The target was a CinA family protein from Corynebacterium, possibly a single domain of it: MISREAVTAMVEGVCRLTGAEPAVAVSGSAGPHEQEGQPAGTVWIAVSVDHRVRSEKKHCDGEPEEVLVATEKRALEFLVEEMEREARQ

The starting binder was this nanobody, numbered sequentially along the chain: QVQLQESGGGLVQAGGSLRLSCAASGSTRRLIITGWYRQAPGKQRELVAHSTIFGNTRYADSVKGRFTISRDNAKNTVYLQMNSLKPEDTAVYYCNAYYLQGSGVAKQYWGQGTQVTVSS

The predicted pose of the binder on its target:
């Protein structure tokens, strides 16, 4: 599933199963062809920090390998950003 | 599994300096954030400084300009250089780090703490 709802459920599921936070999940199509009606390079990323879930949709250009690298980088960036935001006093 | 080991604490006079080290061992790939917290007697543990894998740093207002966080990735070690120390900096200092697990969980690890005592 390539959707906000799917990736939100994935990250919530990981948190429930492990009893742990923070967490990040990704769902998307690296291509080369569209999947589930979504263009190649469409990804959703969700993070859960301090019992709050944030998600974003991103389009990644390039070959499937480039999409995977960009997705991993953005997922880490998003997770770190949310962790820093929640750490503010 | 990750273990964090602090060193460099001790007794120092006000105005002095100390450098804390935190060596990480074990499964140390996928570090995402590391830093230092401190806890004085009767107070809550507070963030002192952290550093992210993207090079961003953050400092508590009370230590800005006096403390510097840095890392040596080859040694899996994070440092806290503490200058112009004040009696109010007296606390147990704890190393902290998050490592990303294969499940997507960012797992937190703590060191055992090192005592810093600043005399007037």
């Amino acid at each position: 599933m390539i959707s906000r709802e799917a990736v939100t459920a994935m990250v919530e599921g990981v948190c429930r199963l492990t009893g742990a936070e923070p967490a990040v999940a990704v769902s998307g199509s690296a291509g080369p062809h569209e999947q589930e009606g979504q263009p190649a390079g469409t990804v959703w990323i969700a993070v859960s920090v301090d019992h709050r879930v944030r998600s974003e949709k991103k389009h990644c250009d390039g070959e499937p390998e480039e999409v995977l690298v960009a997705t991993e980088k953005r997922a880490l960036e998003f997770l770190v950003e949310e962790m820093e935001r929640e750490a503010r006093q | 599994q990750v273990q964090l080991q602090e060193s460099g604490g001790g007794l120092v006079q006000a105005g002095g300096s100390l450098r804390l080290s935190c060596a990480a061992s074990g499964s140390t790939r996928r570090l995402i954030i590391t830093g230092w917290y401190r806890q004085a007697p009767g107070k809550q543990r507070e963030l002192v400084a952290h550093s992210t894998i993207f090079g961003n740093t953050r400092y508590a207002d009370s230590v800005k300009g006096r403390f510097t966080i840095s890392r040596d990735n080859a040694k899996n070690t994070v440092y806290l250089q503490m200058n112009s120390l004040k009696p109010e900096d007296t606390a147990v200092y704890y190393c902290n780090a998050y490592y990303l697990q294969g499940s997507g969980v960012a797992k937190q690890y703590w060191g055992q703490g090192t005592q810093v005592t600043v005399s007037s």

All structures and changes in binding described here were predicted computationally, and none was confirmed by measurement.

For S103R + V105T, predicted binding moved sharply downward, and the nanobody could no longer be placed reliably. In the starting design, the first baseline, CDR3 Val105 rested against target Thr18, while Ser103 grazed target Val14 and Val24. Both mutations brought polarity to a mostly apolar patch, which may have been the cost.

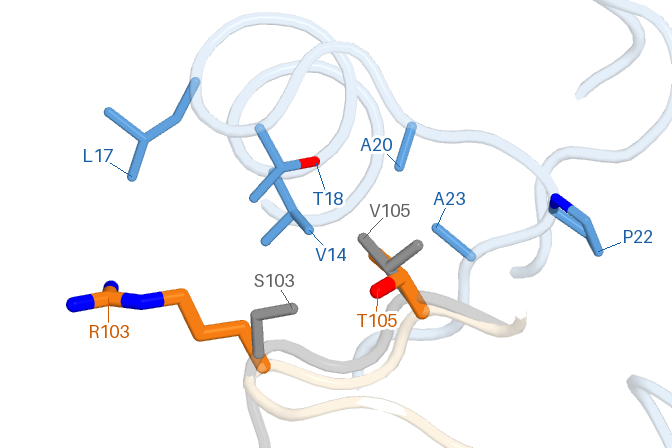
S103R + V105T near target Val14 and Thr18, with old side chains gray, new ones orange and target residues blue. Dashes in these pictures mark polar contacts in a single prediction; some don't hold up in repeat predictions, and the text doesn't count them.

In short, I33M + A106M was expected to bind far worse. CDR1 Ile33 had covered Val80 and Met83 on a target helix, and CDR3 Ala106 had sat against target Pro22, sharing a backbone hydrogen bond with it. No dependable complex emerged. With the backbones so close, there may have been little room for methionine at 106.

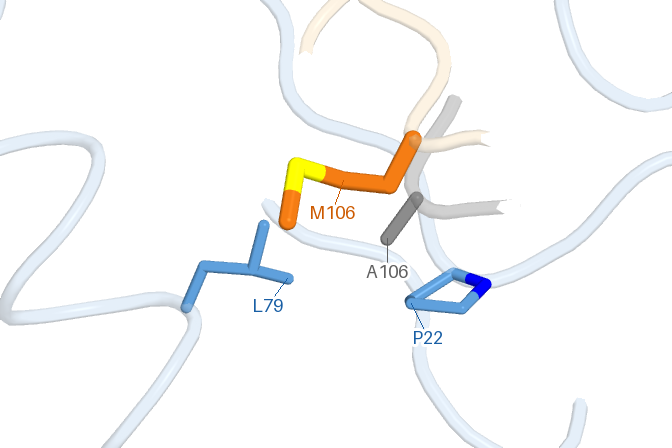
A106M beside target Pro22 and Leu79.

With F54M + G104S, modelled binding deteriorated severely, leaving the binding mode uncertain. CDR2 Phe54 had lain across target Leu76, Glu77 and Val80, and CDR3 Gly104 had hydrogen-bonded, backbone to backbone, with Val24 in a target strand. Either losing the flat ring or adding a side chain at that pairing could have been responsible.

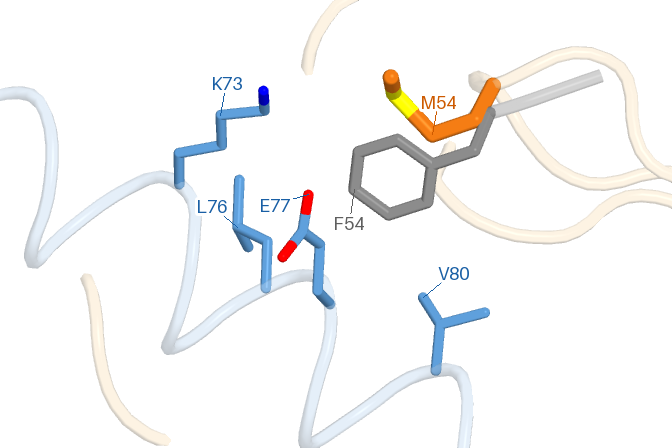
F54M with target Leu76, Glu77 and Val80.

The R58S + L100W variant was predicted to bind much more weakly than the baseline. CDR2 Arg58 had leaned on target Arg88 despite their like charges, and CDR3 Leu100 had just reached target Leu76 and Leu79. There was no trustworthy complex to inspect, but serine probably gave up packing along with the repulsion, and tryptophan may have been too bulky.

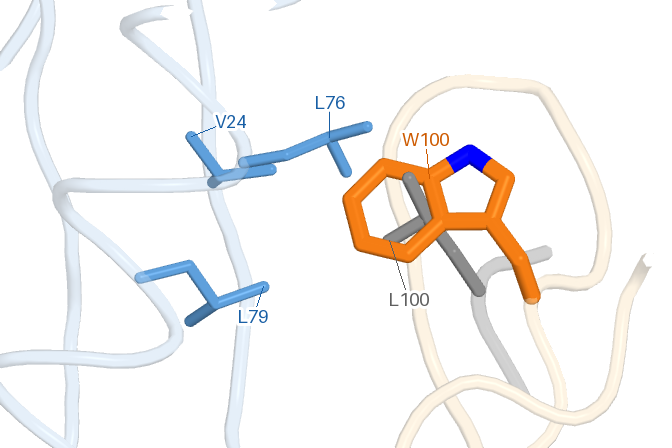
L100W with target Val24, Leu76 and Leu79.

Computation gave far weaker binding for F54T + R58K + Y98S, with no settled placement. The binder lost the ring of Phe54 from the target helix and that of CDR3 Tyr98 from target Pro22 and Met83, while lysine kept the positive charge at 58. Small polar side chains presumably could not replace that buried surface.

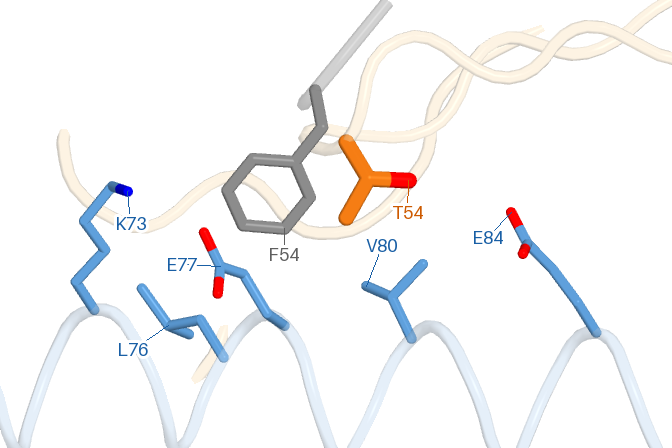
F54T near target Leu76, Glu77 and Val80.

For I32Q + I53A + R58W, the predicted direction was downward. In CDR1, Ile32 had packed against target Val80 and Met83, whereas Gln32 only brushed Leu76. In CDR2, Ala53 lost a marginal contact with target Leu76, and Trp58 lay on target Glu84 and Ala87 instead of Arg88. The nanobody shifted: its Ile33 traded Met83 for Leu76 and His50 gained packing on Val80 and Glu84, but its Thr52 left Glu84 and Phe54 left Val80. The new contacts apparently did not repay the losses.

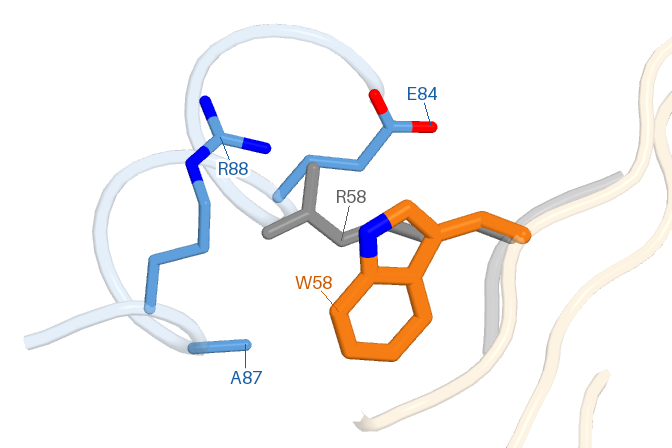
R58W with target Glu84, Ala87 and Arg88.

The forecast for I33Y + R58Q + L100V was worse binding. Binder Tyr33 kept target Met83 but lost Val80, and Gln58 made no lasting contact where arginine had met target Arg88. Binder Val100 sat more firmly on target Leu76 than leucine had, seemingly too little to compensate.

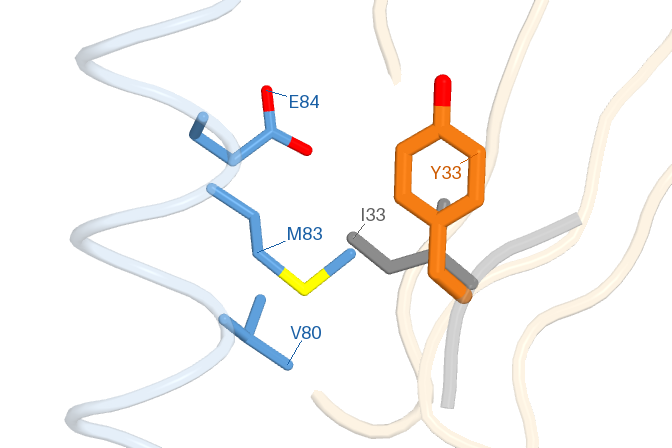
I33Y beside target Val80, Met83 and Glu84.

With F54Y + R58Y, computed binding fell steeply, and no reliable arrangement was found. The original binder residues had contacted the target helix, Phe54 around Leu76 and Val80, and Arg58 at Arg88. An added hydroxyl at 54 might have been awkward to bury, but this pair alone could not assign the blame.

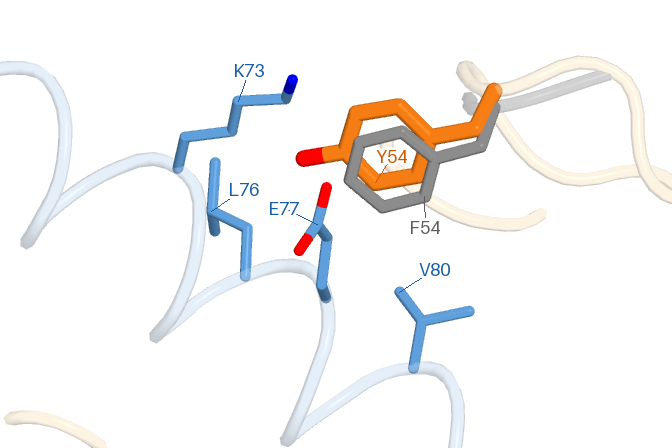
F54Y with target Lys73, Leu76, Glu77 and Val80.

The R58Y + Q108R variant was expected to bind more strongly, and it became the baseline. Binder Tyr58 kept the packing against target Arg88 without the like charge, a plausible source of the gain. Framework Leu47 also met target Ala87, and CDR2 His50 added packing to its hydrogen bond with target Glu84. CDR3 position 108 had no steady contact before or after, though an indirect contribution remained possible. The result cast suspicion on F54Y in the preceding variant.

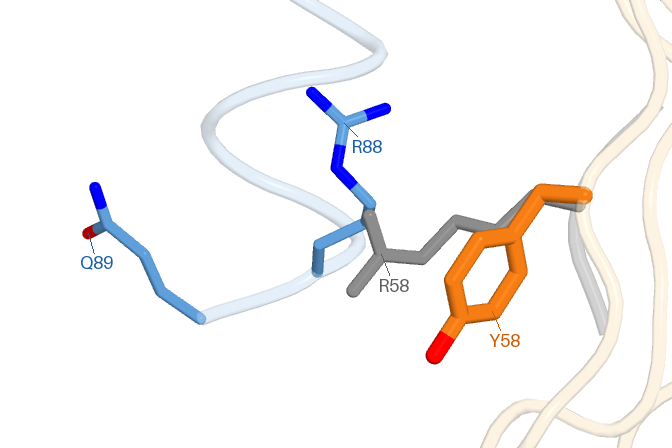
R58Y beside target Arg88 and Gln89.

Much weaker binding was computed for I32P + L100V, with no well-defined complex. In this baseline, binder Ile32 rested on target Met83, and Leu100 skimmed target Val24, Leu76 and Leu79. Val100 had been compatible with a defined complex earlier, so proline, which restricts the backbone and could have distorted CDR1, was the likelier culprit.

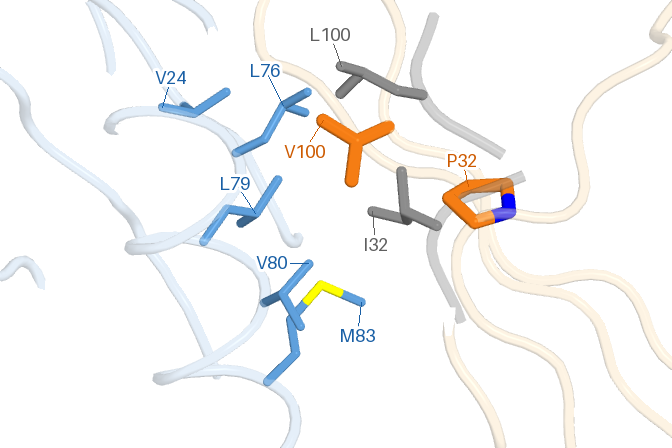
I32P + L100V with target Val24, Leu76, Leu79 and Met83.

For I33L + Y58R, predicted binding went down. Binder Leu33 only grazed target Met83, where isoleucine had covered both Val80 and Met83. The reversion at 58 again set a positive charge beside target Arg88. Looser packing and renewed repulsion could each have contributed.

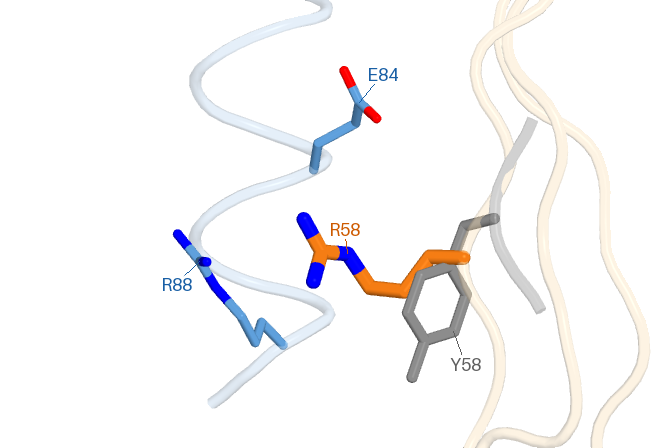
Y58R near target Glu84 and Arg88.

Put briefly, I53W + S103W was modelled as a far worse binder. The nanobody's Ile53 had lightly touched target Val80, as its Ser103 had Val14 and Val24. No convincing complex survived, suggesting that a light contact did not necessarily mean room for an indole ring.

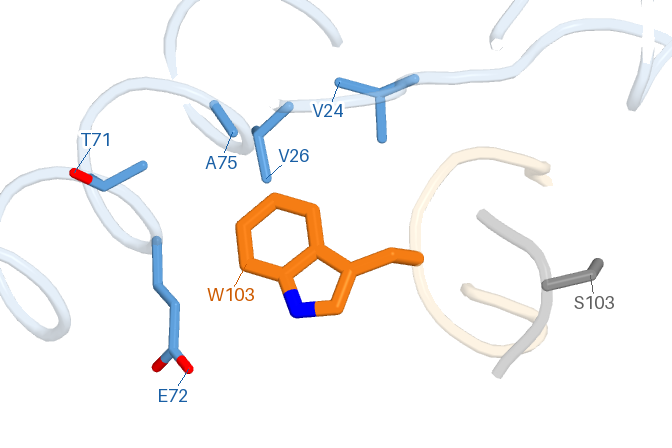
S103W among target Val24, Val26, Thr71, Glu72 and Ala75.

With I32M + A106W, predicted binding deteriorated greatly, and the placement became unreliable. Binder Ile32 and Ala106 had both contacted target Met83, with Ala106 also held against target Pro22. As with methionine earlier, a large residue at 106 may have pried the backbones apart, although neither mutation there was tested alone.

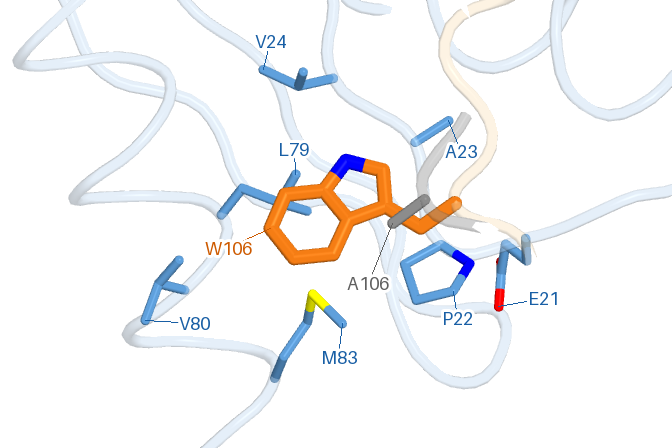
A106W with target Pro22, Val24, Leu79 and Met83.

The I33E + S103R variant was expected to fall far below the baseline in binding, and it gave no credible complex. Binder Ile33 had lain on target Val80 and Met83, so glutamate would have brought a charge onto apolar surface near the acidic Glu84. Arginine at 103, where serine skirted target Val14 and Val24, may have added to the penalty.

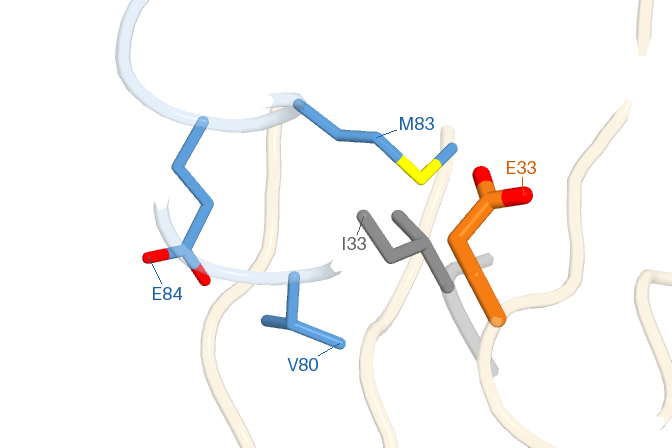
I33E near target Val80, Met83 and Glu84.

The calculation returned much weaker binding for F54Y + N56V + G104V, without a dependable binding mode. CDR2 Asn56 had made only glancing contact with target Glu84. The stronger suspects were Tyr54, again replacing the phenylalanine on the target helix, and Val104, whose branched side chain could have disrupted glycine's backbone bond to target Val24.

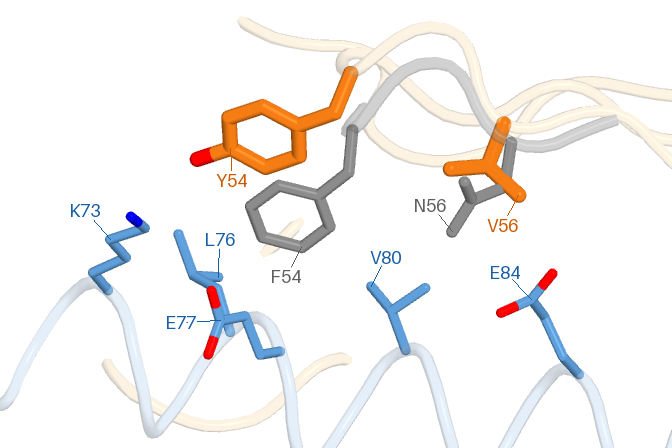
F54Y + N56V with target Leu76, Glu77, Val80 and Glu84.

For L31A + I33L, predicted binding moved upward, and both mutations were carried forward. CDR1 position 31 had no persistent target contact in either form. Binder Leu33 held target Met83 but gave up Val80, while neighbouring Ile32 gained target Leu76 and Val80. The loop seemed to have redistributed its packing. Leu33 had fared worse alongside Leu31 and Arg58, so its value may have depended on context.

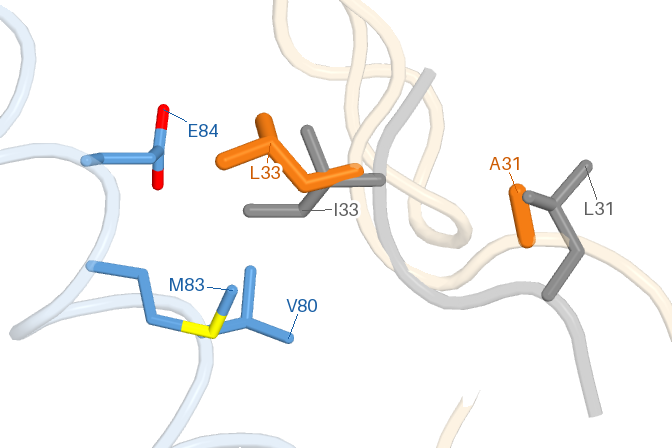
L31A + I33L with target Val80, Met83 and Glu84.

The prediction for I32F + H50K + Y98S came to far worse binding, with no clear placement. Binder Ile32 had fitted against target Leu76, Val80 and Met83, His50 had hydrogen-bonded to target Glu84, and Tyr98 had covered target Pro22 and Met83. Lysine could in principle have paired with the glutamate, but crowding at 32 or the missing ring at 98 may have outweighed any benefit.

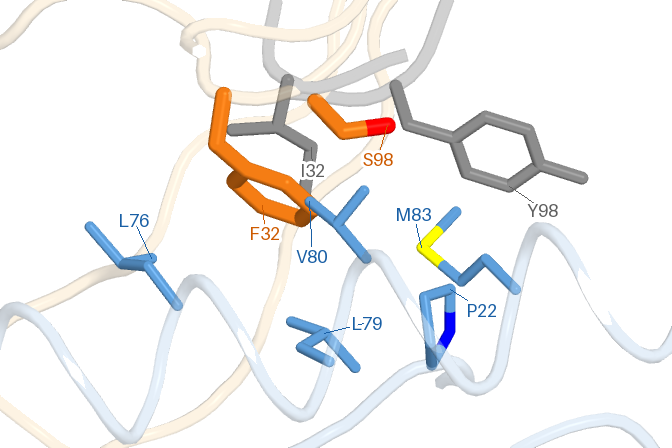
I32F + Y98S with target Pro22, Leu76, Val80 and Met83.

With T52N + F54W + V105I, modelled binding improved, giving a new baseline. CDR2 Asn52 kept target Val80 and hydrogen-bonded to Glu84, against which threonine had only packed. Binder His50 switched its hydrogen bond from Glu84 to target Arg88 and packed there too, while binder Leu33 gained contact with Glu84. Trp54 covered the same target residues as phenylalanine, and Ile105 reached beyond target Thr18 to Val14 and Ala20. Better polar pairing and broader apolar contact were both plausible reasons, but their shares could not be separated.

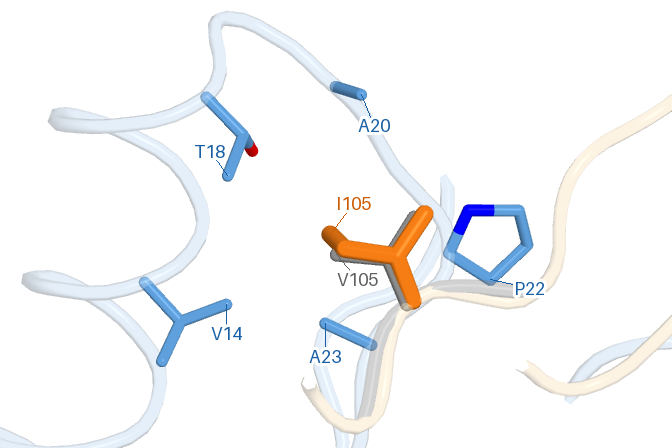
V105I beside target Val14, Thr18 and Ala20.

The Y58E + Y98F variant was predicted to bind more weakly than the baseline. Binder Glu58 kept the packing on target Arg88 and formed a salt bridge with it, but also came close to the like-charged Glu84, and binder His50 lost its hold on Arg88. Binder Phe98 retained target Pro22 and Met83, although Ala106 lost Met83. The salt bridge apparently did not make up for these disturbances.

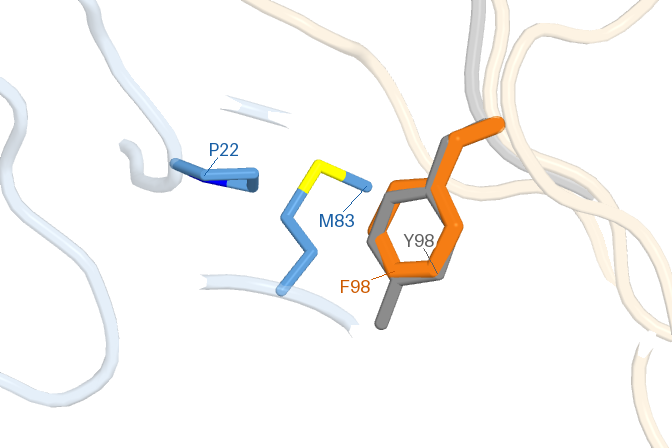
Y98F with target Pro22 and Met83.

The best design overall carried L31A + I33L + T52N + F54W + R58Y + V105I + Q108R and was predicted to bind far better than the start, in a confidently modelled complex: QVQLQESGGGLVQAGGSLRLSCAASGSTRRAILTGWYRQAPGKQRELVAHSNIWGNTYYADSVKGRFTISRDNAKNTVYLQMNSLKPEDTAVYYCNAYYLQGSGIAKRYWGQGTQVTVSS

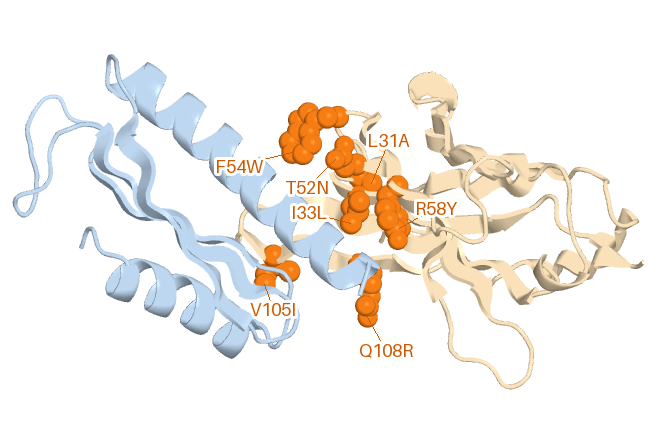
The whole final complex, with the target pale blue, the binder pale orange and side chains that differ from the start as orange spheres.

Taken together, the predictions favored a hydrophobic cover over Leu76, Val80 and Met83 of the target helix, supplied by aliphatic binder residues at 32 and 33, phenylalanine or tryptophan at 54, and Tyr98 spanning target Met83 and Pro22. Toward the helix end, where target Glu84 and Arg88 placed opposite charges close together, they favored neutral partners: Asn52 and His50 for hydrogen bonds, Tyr58 and Leu47 for packing. In CDR3 they favored small residues, Gly104 and Ala106, pairing with the target backbone at Val24 and Pro22, and a branched hydrophobe at 105 against target Val14, Thr18 and Ala20.

The predictions disfavored variants with larger residues at binder positions 103, 104 or 106, a charge of either sign at 58, polar residues or proline in the CDR1 contact patch, tyrosine at 54, or no ring at 54 or 98. Because every variant combined mutations, these preferences for single positions remained inferences.